# Mutating a nanobody against a Flavobacteriales DUF2007 protein

The starting design is a 122-residue nanobody with no reliably predicted position on its target, a DUF2007 domain-containing protein from Flavobacteriales. All structures and binding outcomes here are computed predictions, and none comes from an assay.

Target, possibly one domain of the protein: MGLMKIFSGSEILAQALQAKIEAVGVNTIVKNNIQSAKLAGFGTADQAVEVFIQEIDFGKANPVIEEFRMSI

Starting nanobody: QVQLQESGGGLVQAGGSLRLSCAASGTTFRFPEMGWYRQAPGKEREFVATITDRGSTNYADSVKGRFTISRDNAKNTVYLQMNSLKPEDTAVYYCAVSTAIGARSESDFNYWGQGTQVTVSS

Predicted starting complex, target first:
């Protein structure tokens, strides 16, 4: 099993989701693509921050992801 | 394990309509995004439509005004109503779901169905 993406969006929202996911004992990896988006000629990088978890943790993370999605 | 099963494909005359369905099983998770892609013979798979769990939709320009995506969250099912079909709509239609909030591309879709053939004759 590998990494799965659970979020792509702003840094503020990514950090909020990361905090909630880690609160239930699931590790996260955050990829910040802001510099790459600028180099490729995209405008703002508001949607360039991605959050990943291990696929094995998806069951534990699911309720947190659903609740977060409903709150934004 | 998540499984997606498309249905509703078939042969139809140009100008006709079809409704595709795709049910996700093996999970109670409500996917942030569900959608449809299609692939014609000899071509790359292309985006058709997506819908979020809040009902926001996005369509490829080639299908806007003719296709309508909808979903039933209680059944974990996504639908594609295809009206005013043209021969160029002929393709295998794949449903796909994403676990990612803010999915933006085909690579953000984690689970895919086997596909259902849609053939539009002139």
């Amino acid at each position: 099993m590998g990494l799965m993406k659970i979020f792509s969006g702003s840094e503020i929202l990514a950090q909020a989701l990361q905090a909630k996911i880690e609160a239930v004992g699931v590790n996260t990896i955050v990829k910040n693509n802001i510099q790459s988006a600028k180099l490729a000629g995209f405008g703002t990088a508001d949607q360039a921050v991605e959050v990943f978890i291990q696929e094995i943790d998806f069951g534990k993370a699911n309720p947190v992801i659903e609740e977060f999605r409903m709150s934004i | 394990q998540v499984q997606l099963q498309e249905s509703g494909g078939g042969l139809v005359q140009a100008g006709g309509s079809l409704r595709l369905s795709c049910a996700a099983s093996g999970t109670t998770f409500r996917f942030p995004e569900m959608g449809w892609y299609r692939q014609a013979p000899g071509k790359e798979r292309e985006f058709v439509a997506t819908i979020t769990d809040r009902g926001s939709t996005n369509y490829a320009d080639s299908v806007k005004g003719r296709f309508t995506i909808s979903r039933d969250n209680a059944k974990n099912t996504v639908y594609l109503q295809m009206n005013s079909l043209k021969p160029e709509d002929t393709a295998v239609y794949y449903c796909a779901v994403s676990t990612a909030i803010g999915a933006r591309s085909e690579s953000d879709f984690n689970y895919w169905g086997q596909g259902t053939q849609v053939t539009v004759s002139s």

Numbering runs sequentially along each chain and follows no antibody scheme. Mutations are always in the binder.

## Serine in place of Pro32, leucine in place of Arg54

Neither Pro32 in CDR1 nor Arg54 in CDR2 has contacts we can assign. Basically, the pair pushes predicted binding nowhere. The mutant's placement is also uncertain, and the starting design remains the current lead.

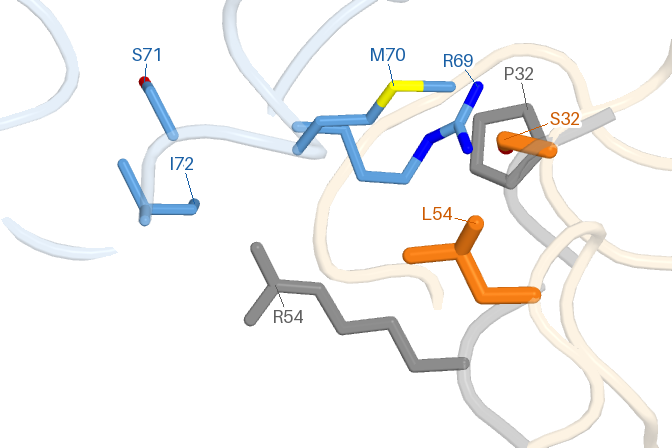
Leucine in place of Arg54 and serine in place of Pro32, with old side chains gray, new ones orange and target Arg69 to Ile72 blue. Dashes in these pictures mark polar contacts in a single prediction; a bond that most other predictions lack is treated as absent in the text.

## Isoleucine in place of Phe31, proline in place of Tyr111

These mutations remove aromatic rings from CDR1 and CDR3, neither with a known partner. Upon the change, the complex is predicted to form less readily. Proline may restrict the loop, but there is no dependable pose to check.

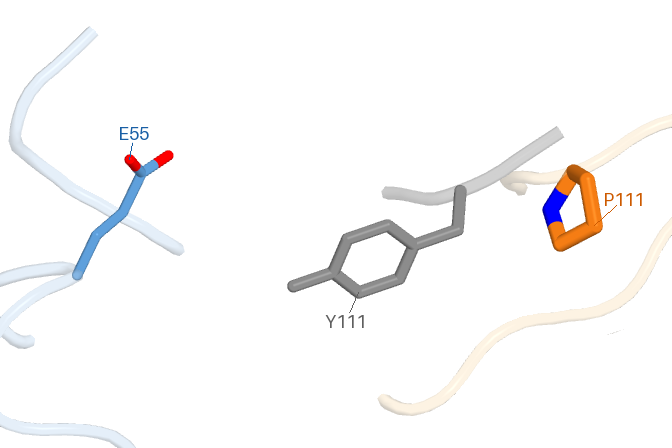
Proline in place of Tyr111, with target Glu55.

## Tyrosines in place of Arg30 and Ala100

Here CDR1 loses a charge and CDR3 gains bulk, again with contacts unknown. With both tyrosines introduced, modelled affinity falls. The binder remains unplaced, so no contact explains the loss.

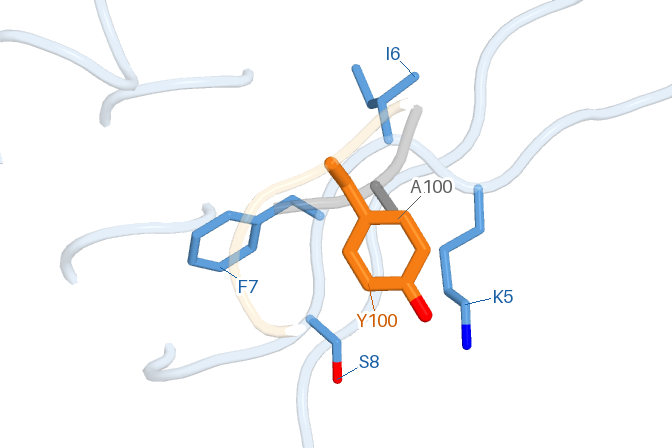
Tyrosine in place of Ala100, with target Lys5 to Ser8.

## Glutamate in place of Asp53, serine in place of Thr99

A CDR2 acid lengthens and a CDR3 side chain loses a methyl group, both at positions without defined partners. The predicted verdict is an impaired binder. No clear pose emerges to show why.

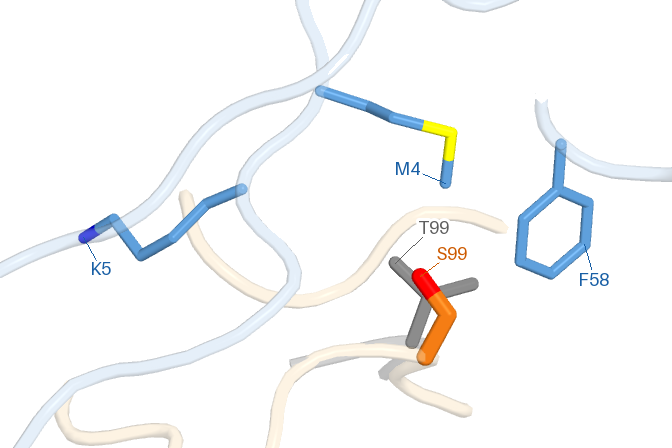
Serine in place of Thr99, with target Met4, Lys5 and Phe58.

## Tyrosine in place of Pro32

Pro32, still without assignable contacts, now changes alone. With tyrosine engineered in, the target is expected to find the binder a tighter partner, and this mutant becomes the current lead.

A credible pose appears, with Tyr32 against Arg69 on a target helix. An aromatic ring offers arginine a broad surface, and removing proline may also free the backbone. Serine brings no gain in the earlier double mutant, which suggests that the ring matters.

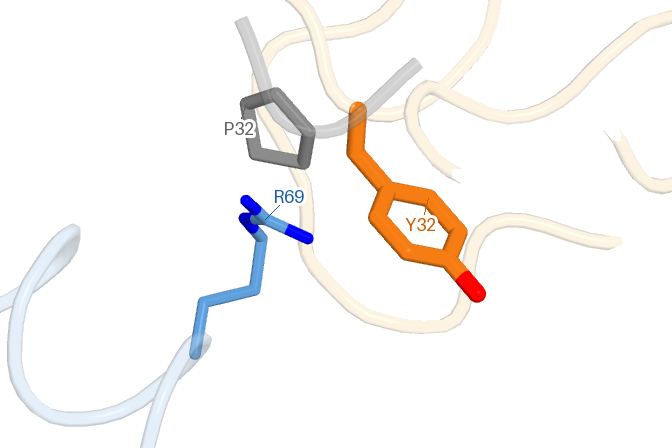
Tyrosine in place of Pro32, with target Arg69.

## Glutamine in place of Asp108

Asp108 in CDR3 forms a salt bridge with target Lys5 but also lies near the negative charge of target Glu50. Glutamine appears to impair predicted binding. The pose becomes uncertain, so the bridge probably outweighs any relief from repulsion.

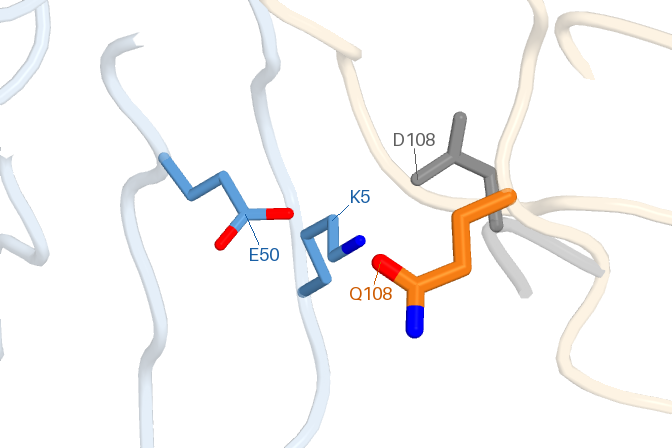
Glutamine in place of Asp108, laid onto the earlier pose, with target Lys5 and Glu50.

## Asparagine in place of Asp53, valine in place of Ile101

Asp53 makes a salt bridge with target Arg69. Ile101 in CDR3 hydrogen-bonds, backbone to backbone, with Ile6 and Ser8 of a target strand, while nestling against target Phe7, Ile65 and Arg69.

Basically, these mutations push predicted binding sharply downward. No reliable pose survives. Losing the charge and shortening a hydrophobic anchor could both contribute.

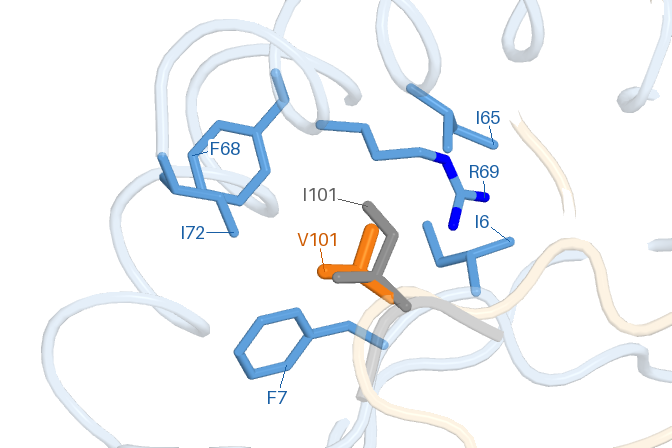
Valine in place of Ile101, with target Ile6, Phe7, Ile65 and Arg69.

## Asparagine in place of Asp53

This mutant changes only the acid paired with target Arg69. Upon its replacement, the modelled complex forms less readily.

Asn53 merely grazes Arg69, and the binder shifts. Its Phe31 gains a backbone hydrogen bond to Arg69 and contact with target Met70, while Ile101 reaches target Phe68. Binder Phe29 leaves target Phe58, and binder Arg54 moves away from Arg69's like charge. These adjustments apparently cannot repay the salt bridge. The loss is smaller than in the preceding mutant, implying that valine adds its own cost.

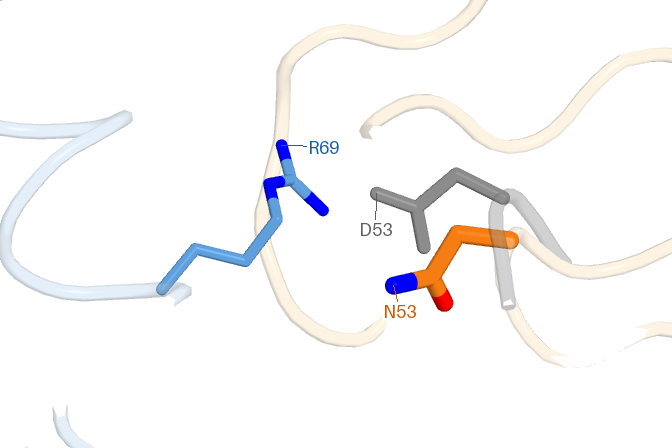
Asparagine in place of Asp53, with target Arg69.

## Lysine in place of Arg54, proline in place of Ala100

Arg54 hydrogen-bonds to the backbone of target Arg69 despite their like charges, and Ala100 rests on target Lys5 and Ile6. With lysine and proline introduced, predicted affinity falls. The pose is no longer dependable. Proline may distort the neighbouring backbone pairing, or lysine may fail to reproduce arginine's hydrogen bond.

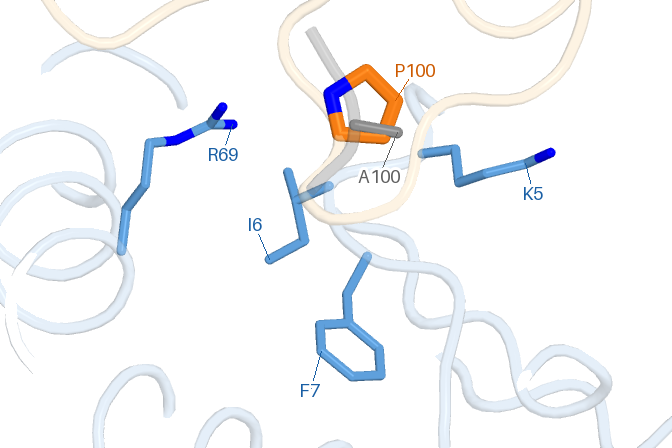
Proline in place of Ala100, with target Lys5, Ile6, Phe7 and Arg69.

## Tyrosine in place of Phe29, proline in place of Ser107

Phe29 in CDR1 lies against target Phe58, while Ser107 in CDR3 just brushes target Lys5. The computed verdict is a greatly improved binder, and both mutations enter the current lead.

Tyr29 keeps Phe58 and adds target Met4, whereas Pro107 still hardly meets Lys5. Broader packing, a stiffer CDR3 or both could account for the gain.

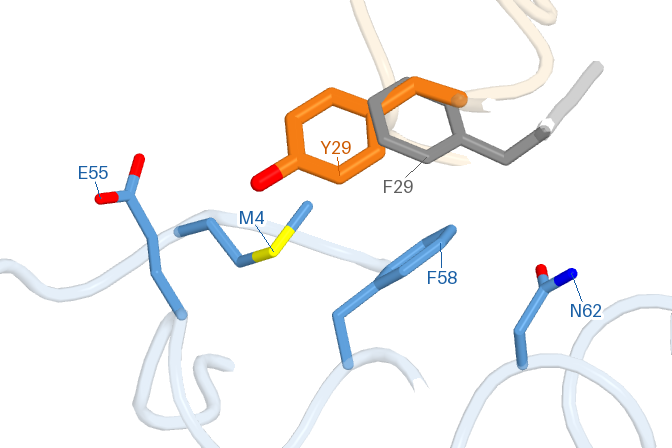
Tyrosine in place of Phe29, with target Met4, Glu55, Phe58 and Asn62.

## Histidine in place of Tyr29, phenylalanine in place of Tyr32

In the current lead, Tyr29 covers target Met4 and Phe58, and Tyr32 covers target Ile65 and Arg69. With both replaced, the target is predicted to find the binder a looser partner.

His29 retains only Phe58. Phe32 keeps its neighbours and adds target Glu66, which also gains a hydrogen bond from the backbone of binder Arg30. Reduced packing at position 29 is a plausible cause, although Tyr32's hydroxyl may matter too.

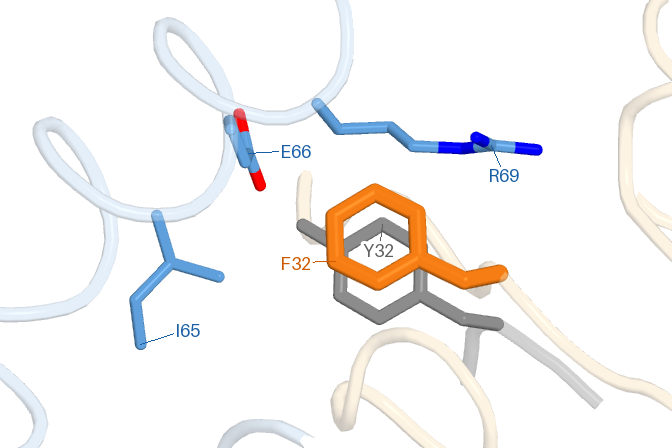
Phenylalanine in place of Tyr32, with target Ile65, Glu66 and Arg69.

## Histidine in place of Tyr29, asparagine in place of Asp53

This pair alters the ring on target Met4 and Phe58 and the acid on target Arg69. It appears to impair modelled binding severely. The mutant cannot be placed with confidence, perhaps because two separate attachment points weaken together.

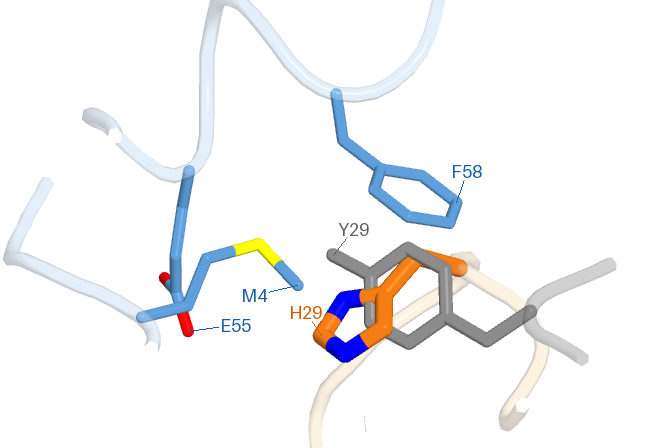
Histidine in place of Tyr29, with target Met4, Glu55 and Phe58.

## Tyrosine in place of Arg104

Arg104 in CDR3 leans on target Gln47. Basically, tyrosine pushes predicted binding steeply downward. The defined pose disappears, which that modest contact hardly explains. The effect may involve the residue's surroundings within the binder.

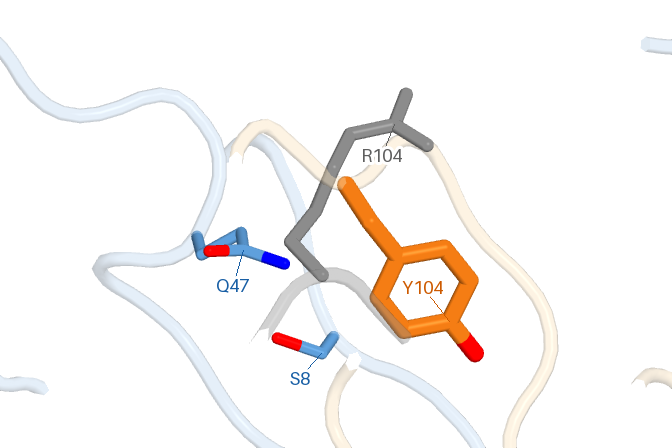
Tyrosine in place of Arg104, with target Ser8 and Gln47.

## Tryptophan in place of Tyr111

Tyr111 hydrogen-bonds to target Glu55. Upon mutation to tryptophan, the complex is expected to form less readily.

Trp111 trades that bond for packing against target Phe58. Elsewhere, the backbone of binder Arg30 gains a hydrogen bond to target Glu66, but Tyr32 loses target Ile65 and Ala100 loses target Lys5. The larger ring seems to unsettle the wider fit.

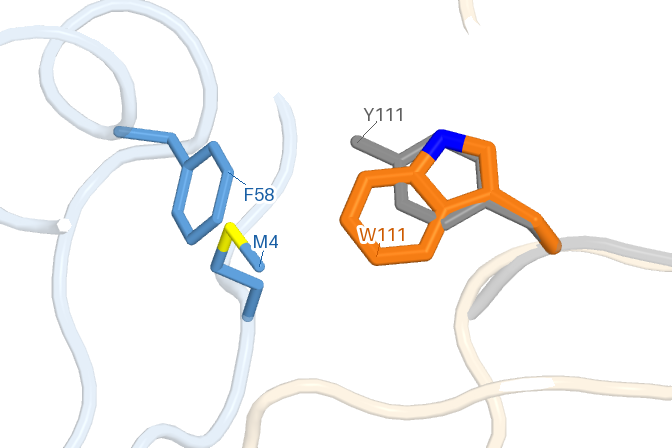
Tryptophan in place of Tyr111, with the old binder laid onto the new pose beside target Met4 and Phe58.

## Threonine in place of Arg54, leucine in place of Ile101

Arg54 now touches target Arg69 and hydrogen-bonds to the target backbone there and at Ile72. Ile101 still pairs with the strand and contacts target Phe7, Ile65 and Arg69.

With these mutations introduced, computed affinity falls a long way. No convincing pose remains. Threonine is probably too short for those bonds, and leucine's different branching may fit poorly between strand and helix.

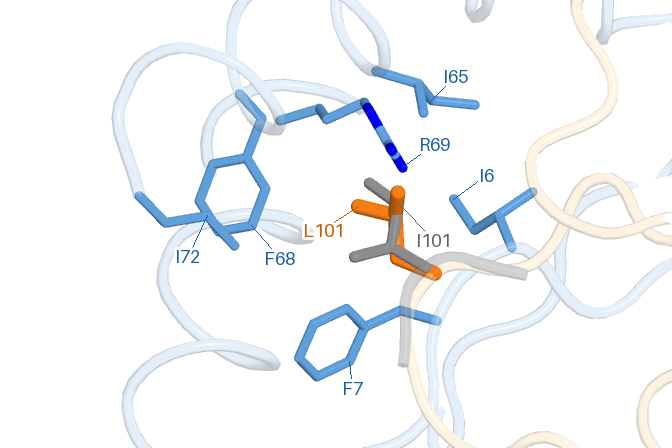
Leucine in place of Ile101, with target Ile6, Phe7, Ile65 and Arg69.

## Threonine in place of Glu33, tyrosine in place of Arg104

Glu33 in CDR1 has no consistent target contact, and Arg104 rests on target Gln47. With both changed, the target is predicted to find the binder a tighter partner, making this the current lead.

Thr33 also lacks a steady partner, and Tyr104 only skims target Ser8, so contacts do not explain the gain. Since Tyr104 alone fares far worse, Thr33 makes the difference in this background. Perhaps removing Arg104 leaves Glu33's charge unbalanced, and removing both avoids that. Thr33 by itself is untested.

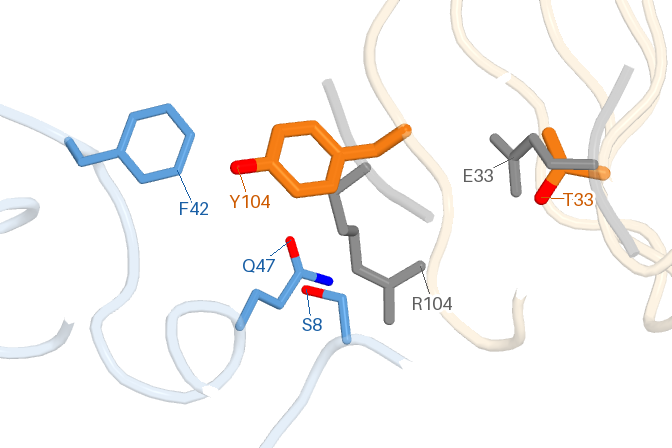
Tyrosine in place of Arg104 and threonine in place of Glu33, with target Ser8, Phe42 and Gln47.

## Lysine in place of Ala100

Ala100 sits against target Lys5 and Ile6. Lysine appears to impair predicted binding heavily. The binder loses its settled position, plausibly because a long, positive side chain crowds the strand and repels Lys5.

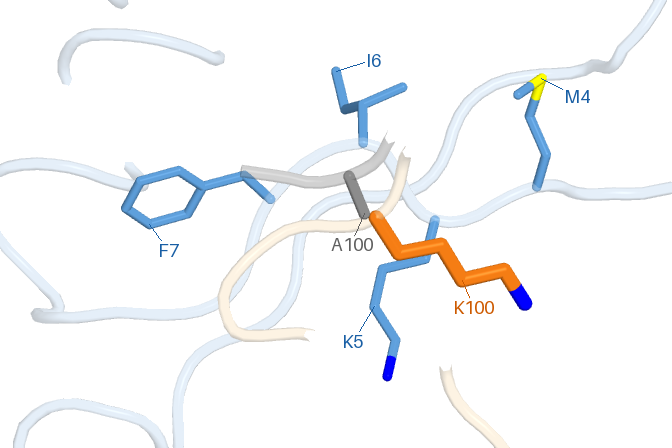
Lysine in place of Ala100, laid onto the earlier pose, with target Met4 to Phe7.

## The resulting design and what the target favors

The best design carries Tyr29, Tyr32, Thr33, Tyr104 and Pro107. It is predicted to bind far better than the start, through a confidently modelled interface.

Final sequence: QVQLQESGGGLVQAGGSLRLSCAASGTTYRFYTMGWYRQAPGKEREFVATITDRGSTNYADSVKGRFTISRDNAKNTVYLQMNSLKPEDTAVYYCAVSTAIGAYSEPDFNYWGQGTQVTVSS

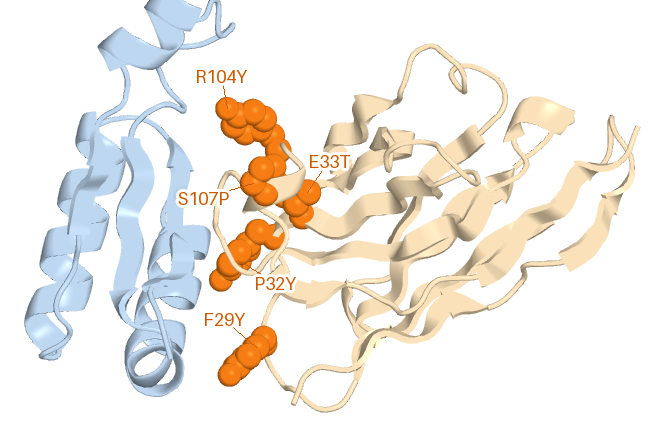
The final complex, with the target pale blue, the binder pale orange and side chains that differ from the start as orange spheres.

The predictions favor a binder that grips the target's strand and helix together. In CDR3, that means isoleucine at 101, pairing with the backbone of target Ile6 and Ser8 while packing against Phe7, Ile65 and Arg69. It is supported by a small alanine at 100, Thr99 against target Phe58, and an acid at 108 for target Lys5.

Along the helix, they favor tyrosine at 29 for target Phe58 and at 32 for target Ile65 and Arg69, with binder Arg30 against target Glu66. Target Arg69 is the hub, also taking a salt bridge from aspartate at 53 and a hydrogen bond to its backbone from arginine at 54.

They argue against neutralizing binder Asp53 or Asp108, putting bulk or proline at 100, or enlarging Tyr111. Even close relatives of Ile101 fare badly, though only in double mutants, and tyrosine at 104 is favored only alongside threonine at 33.